# Redesigning a minibinder against a DUF2132 domain-containing protein

The starting design was a 94-residue minibinder that laid its second and third helices against a DUF2132 domain-containing protein from Enterobacterales. All structures and binding effects described here were computed, and none was tested by experiment.

Target sequence: MANHSSEDPLHGVTLEALLNMLVARFGWEQLAKRININCFKSDPSIKSSLKFLRRTPWARKEVEDLYIASLKDDHSAKPEMPTDNPWNSRQRKS

Starting design: PSDAERARRLARRFGRLLRRVDRKLRRRGTDLVSARDAQDLLDIMTDLIVALDDIAPSASVDRLVAVYTEIHKNRESATIRPFKRFYRLLRAIL

The predicted pose of the binder on its target:
Amino acid sequence: MANHSSEDPLHGVTLEALLNMLVARFGWEQLAKRININCFKSDPSIKSSLKFLRRTPWARKEVEDLYIASLKDDHSAKPEMPTDNPWNSRQRKS
Amino acid sequence: PSDAERARRLARRFGRLLRRVDRKLRRRGTDLVSARDAQDLLDIMTDLIVALDDIAPSASVDRLVAVYTEIHKNRESATIRPFKRFYRLLRAIL
Repeated sequence: MANHSSEDPLHGVTLEALLNMLVARFGWEQLAKRININCFKSDPSIKSSLKFLRRTPWARKEVEDLYIASLKDDHSAKPEMPTDNPWNSRQRKS
Repeated sequence: PSDAERARRLARRFGRLLRRVDRKLRRRGTDLVSARDAQDLLDIMTDLIVALDDIAPSASVDRLVAVYTEIHKNRESATIRPFKRFYRLLRAIL
């Protein structure tokens, strides 16, 4: 849930935390297929990838955009169907 | 191996590939690099930027990134010249 009045889904999220989340969700192989940069393919690590991303704004933007898209995928389908569930089982938020 | 040793190995690999591509282009009478050759060179350039991140002056690494970005942006029509410029900058660091 966004803090304060920020609408920015990246508010409070460091690049390192964002990258860790993407790797945990997709794995390096899928990440490399979605974003074609060699640091995700050749001996990948969070440390080496951050070295490249911090210097390369276009690559950082692609990673950030993928993270934002992944947040939207969490809202797809059943648990969010507008007509169905009175339980509000989505909690906490997320 | 240390980042410096890895960088030197990558630089030798880049130089060899660059010379092979250059020779091929001269035989064909063109300076336009094939998509496959451009990607192979870009992959090594990414690894070099990562390896040099902590051991070269920040401004020097930023100049390498700028050349990488130029090539990446124009990769469908990449000529050999910016790859040679990258190599010159790389040699100045090493």

Binder helix 2 ran past target Asn38, Cys39, Ser48, Lys51 and Phe52, while helix 3 covered target Phe52, Arg55 and Trp58. Binder Asp54 formed a salt bridge with target Lys51, and binder Asp53 and Asp62 both paired with target Arg55. Each design was made by swapping binder residues in the template, meaning the best design so far, and was judged against it.

## 1. p.Asp47Tyr

Binder Asp47, in helix 2, hydrogen-bonded to target Asn38. In silico, the p.Asp47Tyr variant's affinity declined relative to the template, so aspartate stayed.

The tyrosine lay against target Ser42 and hydrogen-bonded to its backbone. The long ring probably carried its polar tip beyond Asn38, making a poor trade of partners.

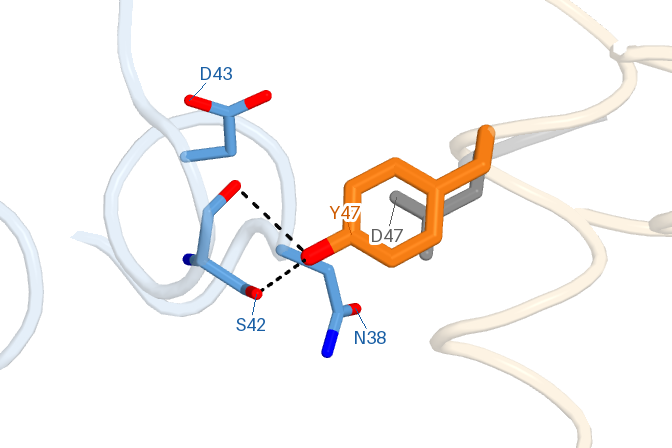
The p.Asp47Tyr swap, with the old side chain gray, the new one orange, and target Asn38, Ser42 and Asp43 blue. Throughout, dashed lines are the polar contacts of just the one model drawn; the text counts only contacts that most of the models share.

## 2. p.Gln39Met and p.Asp54Glu

Binder Gln39, in helix 2, grazed target Asn36, and the loop residue Asp54 paired with target Lys51. They were changed to methionine and glutamate, respectively. The predicted outcome for binding was a decline, and neither was kept.

Met39 only brushed target Asn38, and Glu54 lost the salt bridge. Other contacts shifted, with binder Asp47 releasing Asn38. The longer acid may have misplaced its charge, although the two swaps' effects could not be separated.

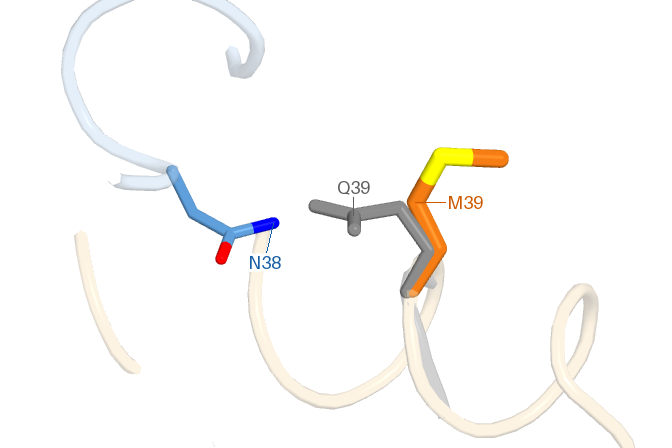
The p.Gln39Met swap beside target Asn38, with the old binder laid onto the new pose.

## 3. p.Tyr68Phe

Binder Tyr68, in helix 3, rested against target Phe52 and Trp58. The p.Tyr68Phe variant gave a predicted affinity gain and became the template.

Phenylalanine kept both aromatic partners, and binder Val65 gained contact with target Thr56. Since only the hydroxyl was removed, this site probably suited a wholly nonpolar ring, which is less costly to withdraw from water.

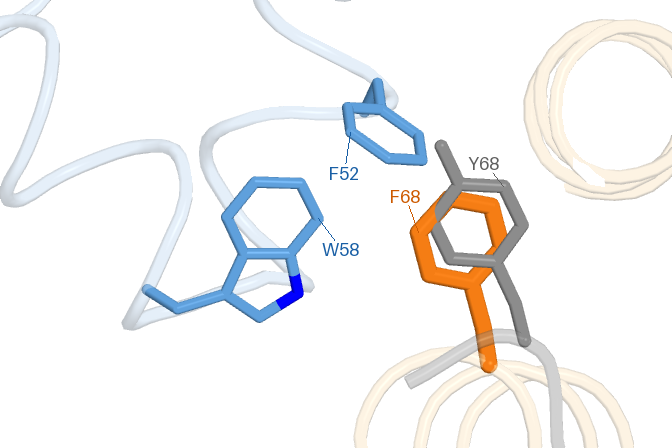
The p.Tyr68Phe swap with target Phe52 and Trp58.

## 4. p.Phe68Ala and p.His72Gln

In binder helix 3, Phe68 touched target Phe52 and Trp58, and His72 also leaned on Trp58. With p.Phe68Ala and p.His72Gln swapped in, the design ended up a far weaker binder in prediction and was discarded.

It could not be placed reliably on the target. Losing both rings plausibly left Trp58 without enough cover, but this design alone could not apportion the damage.

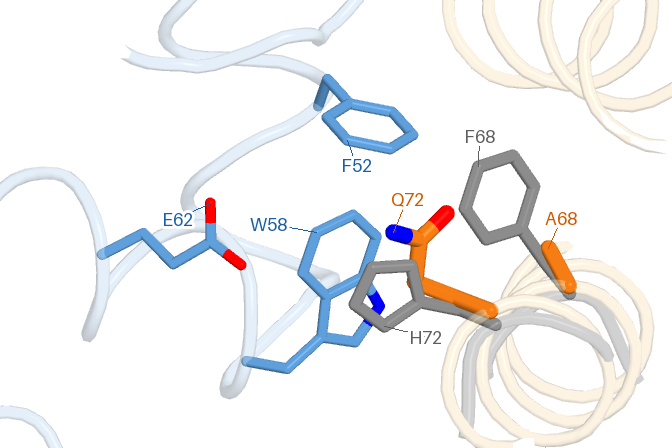
The p.Phe68Ala and p.His72Gln variant laid onto the earlier pose, with target Phe52, Trp58 and Glu62.

## 5. p.Asp43Glu

Binder Asp43, in helix 2, sat against target Asn38 and shared a backbone hydrogen bond with it. The computed binding outcome for p.Asp43Glu, compared with the template, was a large loss. Aspartate was retained.

Glutamate scarcely reached Asn38, and hydrogen bonds from binder Gln39 to target Asn36 and from binder Asp47 to Asn38 disappeared. With charge unchanged, the extra methylene apparently upset a closely fitted polar network.

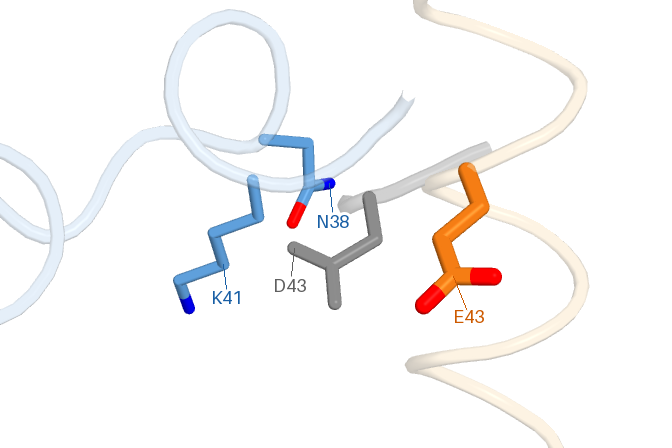
The p.Asp43Glu swap with target Asn38 and Lys41.

## 6. p.Val50Ala

Binder Val50, in helix 2, nestled against target Ser48. In silico, the p.Val50Ala variant's affinity fell far below the template's, and valine stayed.

No dependable bound arrangement emerged. Valine's branched side chain may have filled space between the helices that alanine's single methyl group could not.

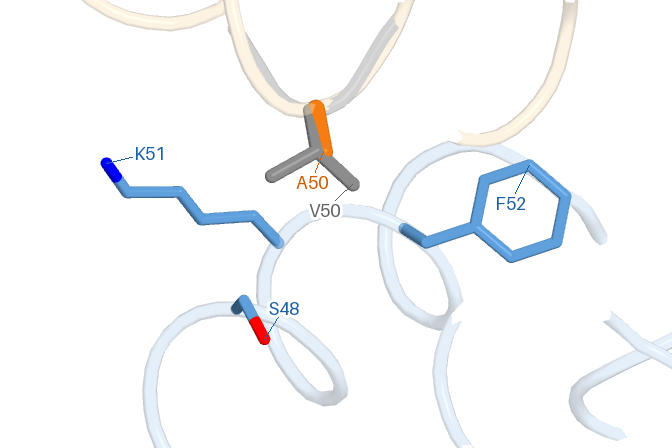
The p.Val50Ala swap with target Ser48, Lys51 and Phe52.

## 7. p.Phe68Ala

Binder Phe68, the helix 3 partner of target Phe52 and Trp58, was changed to alanine on its own. The modelled outcome for binding was a decline, leaving the template unchanged.

Alanine made no lasting target contact. Binder Gln39 also lost its bond to target Asn36, and binder Thr46 parted from target Cys39, so the ring probably helped seat the wider interface. The steeper fall in design 4 suggested that p.His72Gln had added harm there.

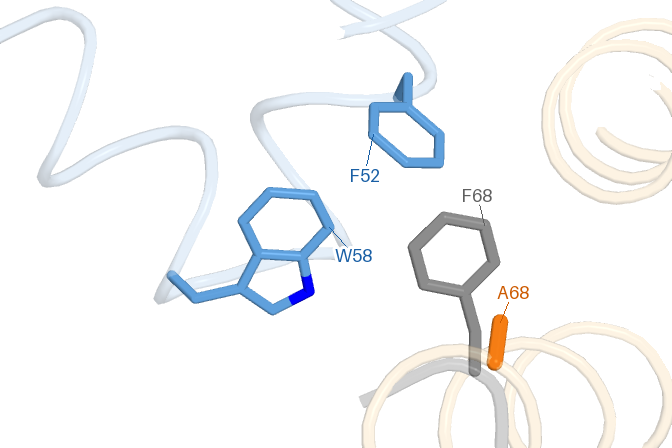
The p.Phe68Ala swap with target Phe52 and Trp58.

## 8. p.Asp47Asn

In helix 2, binder Asp47 still held its hydrogen bond to target Asn38. The p.Asp47Asn variant brought a predicted affinity loss and was set aside.

Asparagine merely skimmed target Ser42, and binder Asp43 lost its backbone hydrogen bond with Asn38. A carboxylate accepts hydrogen bonds more strongly than a similarly sized amide. As with tyrosine, giving up Asn38 was the likely cost.

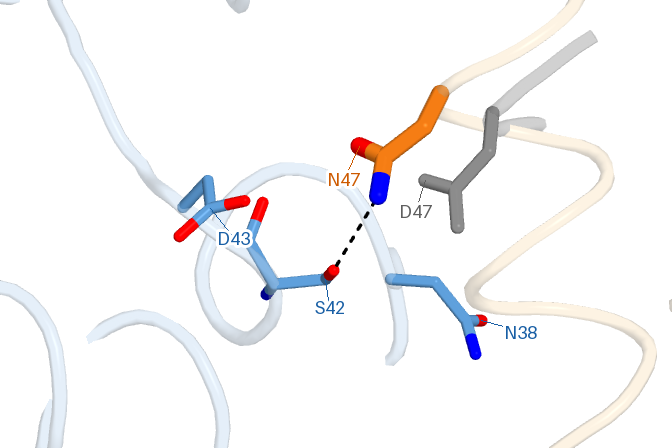
The p.Asp47Asn swap with target Asn38, Ser42 and Asp43.

## 9. p.Asp43Trp and p.Asp62Gly

Binder Asp43 engaged target Asn38 from helix 2, while Asp62 paired with target Arg55 from helix 3. With p.Asp43Trp and p.Asp62Gly swapped in, the design was expected to bind far more weakly. Both were dropped.

Its position on the target was uncertain. Tryptophan may have crowded a site that had not tolerated even glutamate, while glycine removed a charge and could have loosened the helix. Either might have dominated.

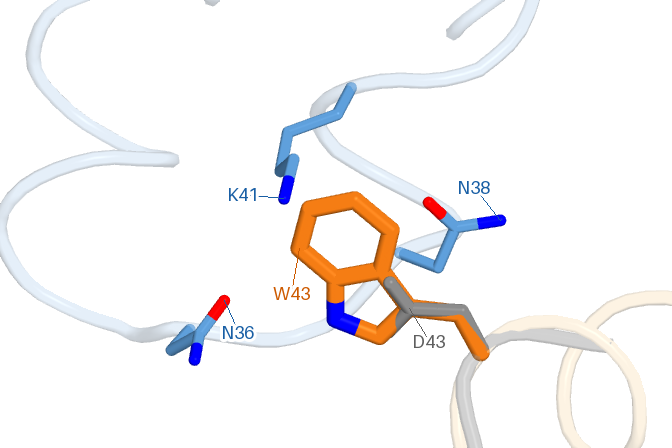
The p.Asp43Trp swap laid onto the earlier pose, with target Asn36, Asn38 and Lys41.

## 10. p.Asp53Tyr

Binder Asp53, in helix 2, lay against target Lys51 and formed a salt bridge with target Arg55. Against the template, the predicted binding outcome for p.Asp53Tyr was a large loss, so the swap was rejected.

Tyrosine touched both residues but could not form the salt bridge. Surface contact seemed a poor substitute for negative charge beside two basic side chains.

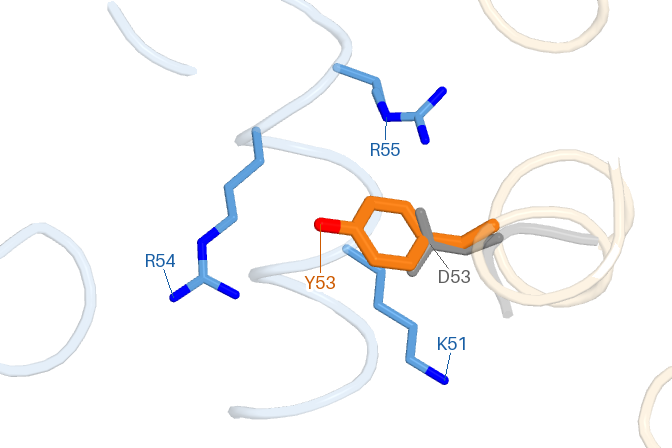
The p.Asp53Tyr swap with target Lys51, Arg54 and Arg55.

## 11. p.Phe68Tyr and p.Thr69Asp

In binder helix 3, Phe68 met target Phe52 and Trp58, and Thr69 rested on Trp58. In silico, affinity with p.Phe68Tyr and p.Thr69Asp declined sharply relative to the template, and neither went forward.

Both new residues kept those contacts, and Asp69 added a hydrogen bond to Trp58, but binder Val65 left target Thr56. Restoring the hydroxyl reversed design 3 and probably explained part of the loss. Partly burying a charge against Trp58 may have added to it.

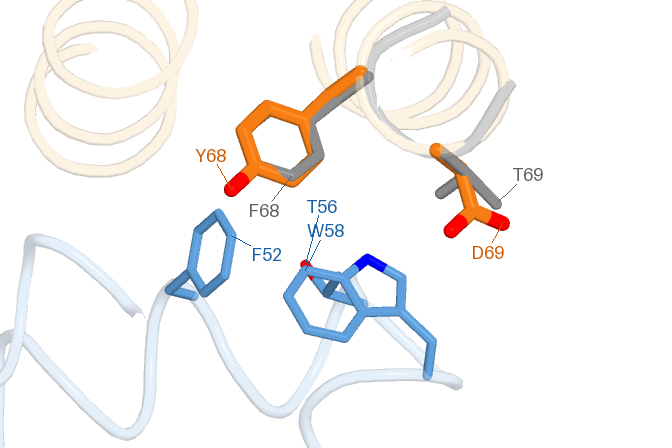
The p.Phe68Tyr and p.Thr69Asp swaps with target Phe52, Thr56 and Trp58.

## 12. p.Gln39Gly and p.Asp53Asn

Along binder helix 2, Gln39 hydrogen-bonded to target Asn36, and Asp53 engaged target Lys51 and Arg55. They were changed to glycine and asparagine, respectively. The computed outcome for binding was a decline, and the template stood.

Gly39 had no steady partner. Asn53 still touched Lys51 but offered Arg55 a hydrogen bond in place of the salt bridge. This fitted a preference for charge at position 53, though the glycine could also have been responsible.

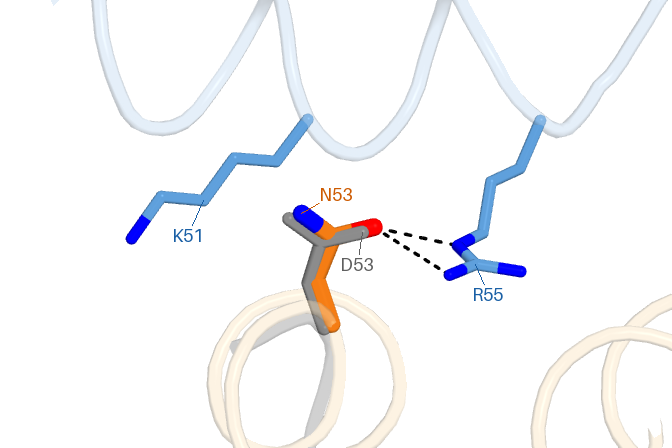
The p.Asp53Asn swap with target Lys51 and Arg55.

## 13. p.His72Arg

Binder His72, in helix 3, lay against target Trp58. The p.His72Arg variant showed a predicted affinity loss and was not adopted.

Arginine stayed on Trp58 and gained a salt bridge with target Glu62, while binder Val65 lost touch with target Thr56. The ion pair perhaps failed to repay the cost of ordering a long, flexible side chain where a compact ring had fitted.

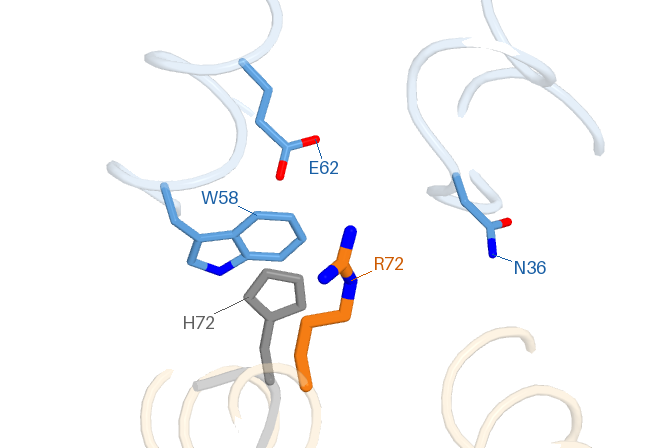
The p.His72Arg swap with target Asn36, Trp58 and Glu62.

## 14. p.Arg75Gly

Binder Arg75, in the loop after helix 3, had no persistent target contact. With glycine swapped in, the design ended up a stronger predicted binder and became the template.

Glycine had no steady partner either, so the contacts did not explain the gain. Its wider range of backbone angles may have relieved strain in the loop.

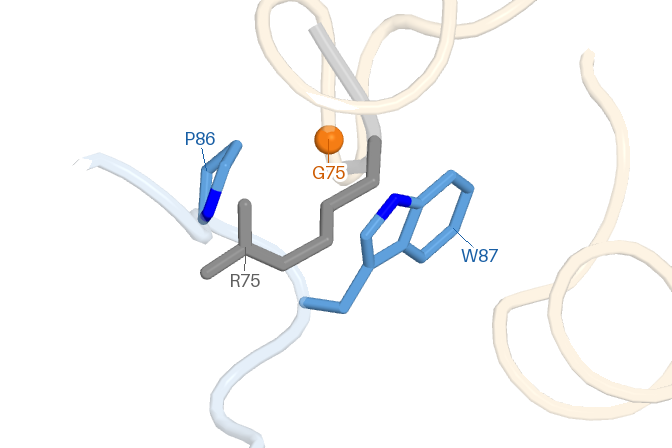
The p.Arg75Gly swap with target Pro86 and Trp87, the old binder laid onto the new pose.

## 15. p.Ser34Tyr and p.Ile49Lys

Binder Ser34 occupied a loop without a regular target partner, whereas Ile49, in helix 2, pressed against target Phe52. The modelled binding outcome for p.Ser34Tyr with p.Ile49Lys, relative to the template, was a large loss. Neither was kept.

No trustworthy placement was found. Putting charged lysine against a nonpolar ring was the likelier cause, but a contribution from the tyrosine could not be excluded.

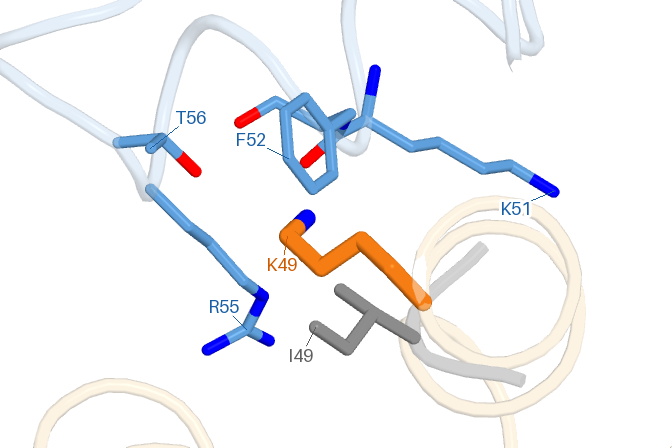
The p.Ile49Lys swap laid onto the earlier pose, with target Lys51, Phe52, Arg55 and Thr56.

## 16. p.Val65Ala and p.Glu76Pro

Binder Val65, in helix 3, touched target Arg55 and Thr56, while the loop residue Glu76 made no stable contact. In silico, affinity with p.Val65Ala and p.Glu76Pro improved over the template, and both were carried forward.

Ala65 kept only Arg55, and Pro76 found no steady partner, so the contacts offered little explanation. Alanine favors helices and proline can stiffen loops, but neither swap was tried alone.

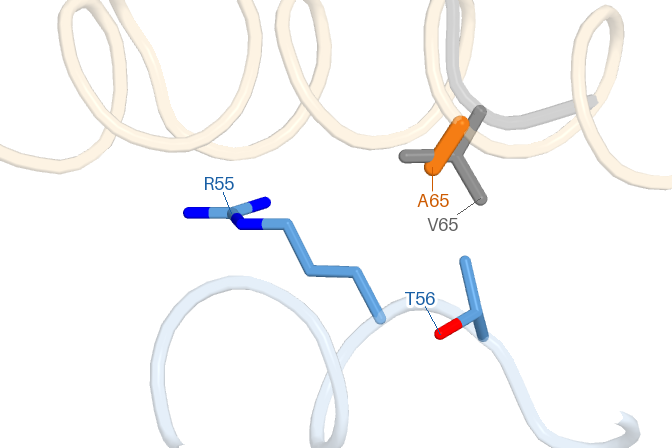
The p.Val65Ala swap with target Arg55 and Thr56.

## 17. p.His72Trp

Binder His72, still meeting target Trp58 from helix 3, was changed to tryptophan. The predicted outcome for binding was a decline, so histidine remained.

The larger ring kept Trp58 and reached target Asn85, Pro86 and Trp87, with a hydrogen bond to Asn85 and a backbone hydrogen bond with Trp87. Binder Gln39, however, released target Asn36. The added contacts did not account for the decline; as with arginine, extra bulk may have disturbed the fit elsewhere.

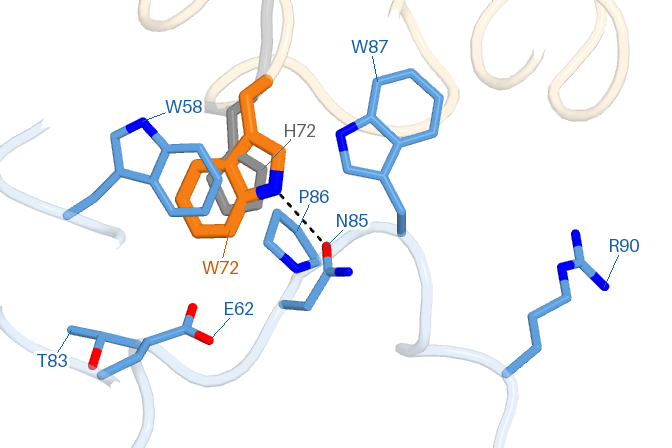
The p.His72Trp swap with target Trp58, Glu62, Asn85, Pro86 and Trp87.

## The resulting design and the target's preferences

Design 16 was the best overall, combining p.Val65Ala, p.Tyr68Phe, p.Arg75Gly and p.Glu76Pro. Its predicted binding was far better than the starting design's, and its interface was modelled with confidence.

Final sequence: PSDAERARRLARRFGRLLRRVDRKLRRRGTDLVSARDAQDLLDIMTDLIVALDDIAPSASVDRLAAVFTEIHKNGPSATIRPFKRFYRLLRAIL

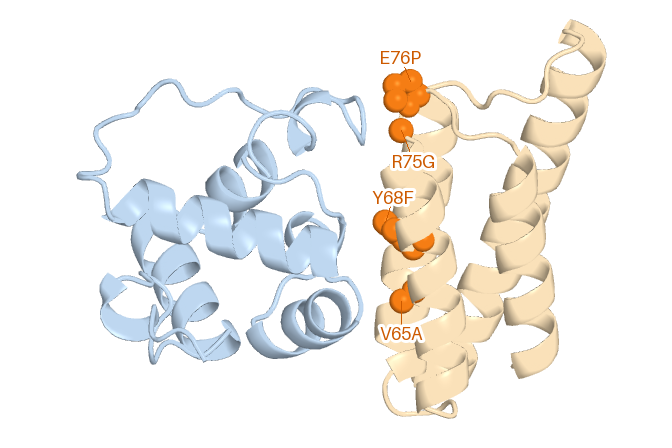
The final complex, with the target pale blue, the binder pale orange and side chains that differ from the start as orange spheres.

The predictions favored a binder that matched three target patches. Around target Asn36 and Asn38, they favored short aspartates at binder positions 43 and 47, with Gln39 adding a hydrogen bond. At target Lys51 and Arg55, they favored negative charge, most clearly binder Asp53; Asp54 and Asp62 also formed salt bridges but were never changed alone. Over target Ser48, Phe52 and Trp58, they favored nonpolar binder Val50, Phe68 and probably Ile49, plus the compact ring of His72, with Thr46 and Thr69 completing the surface.

The modelled results also favored glycine at binder position 75, and Ala65 together with Pro76. They argued against lengthening or neutralizing the aspartates, trimming positions 50 or 68 to alanine, enlarging position 72 and, less certainly, placing charge against the target's aromatic rings.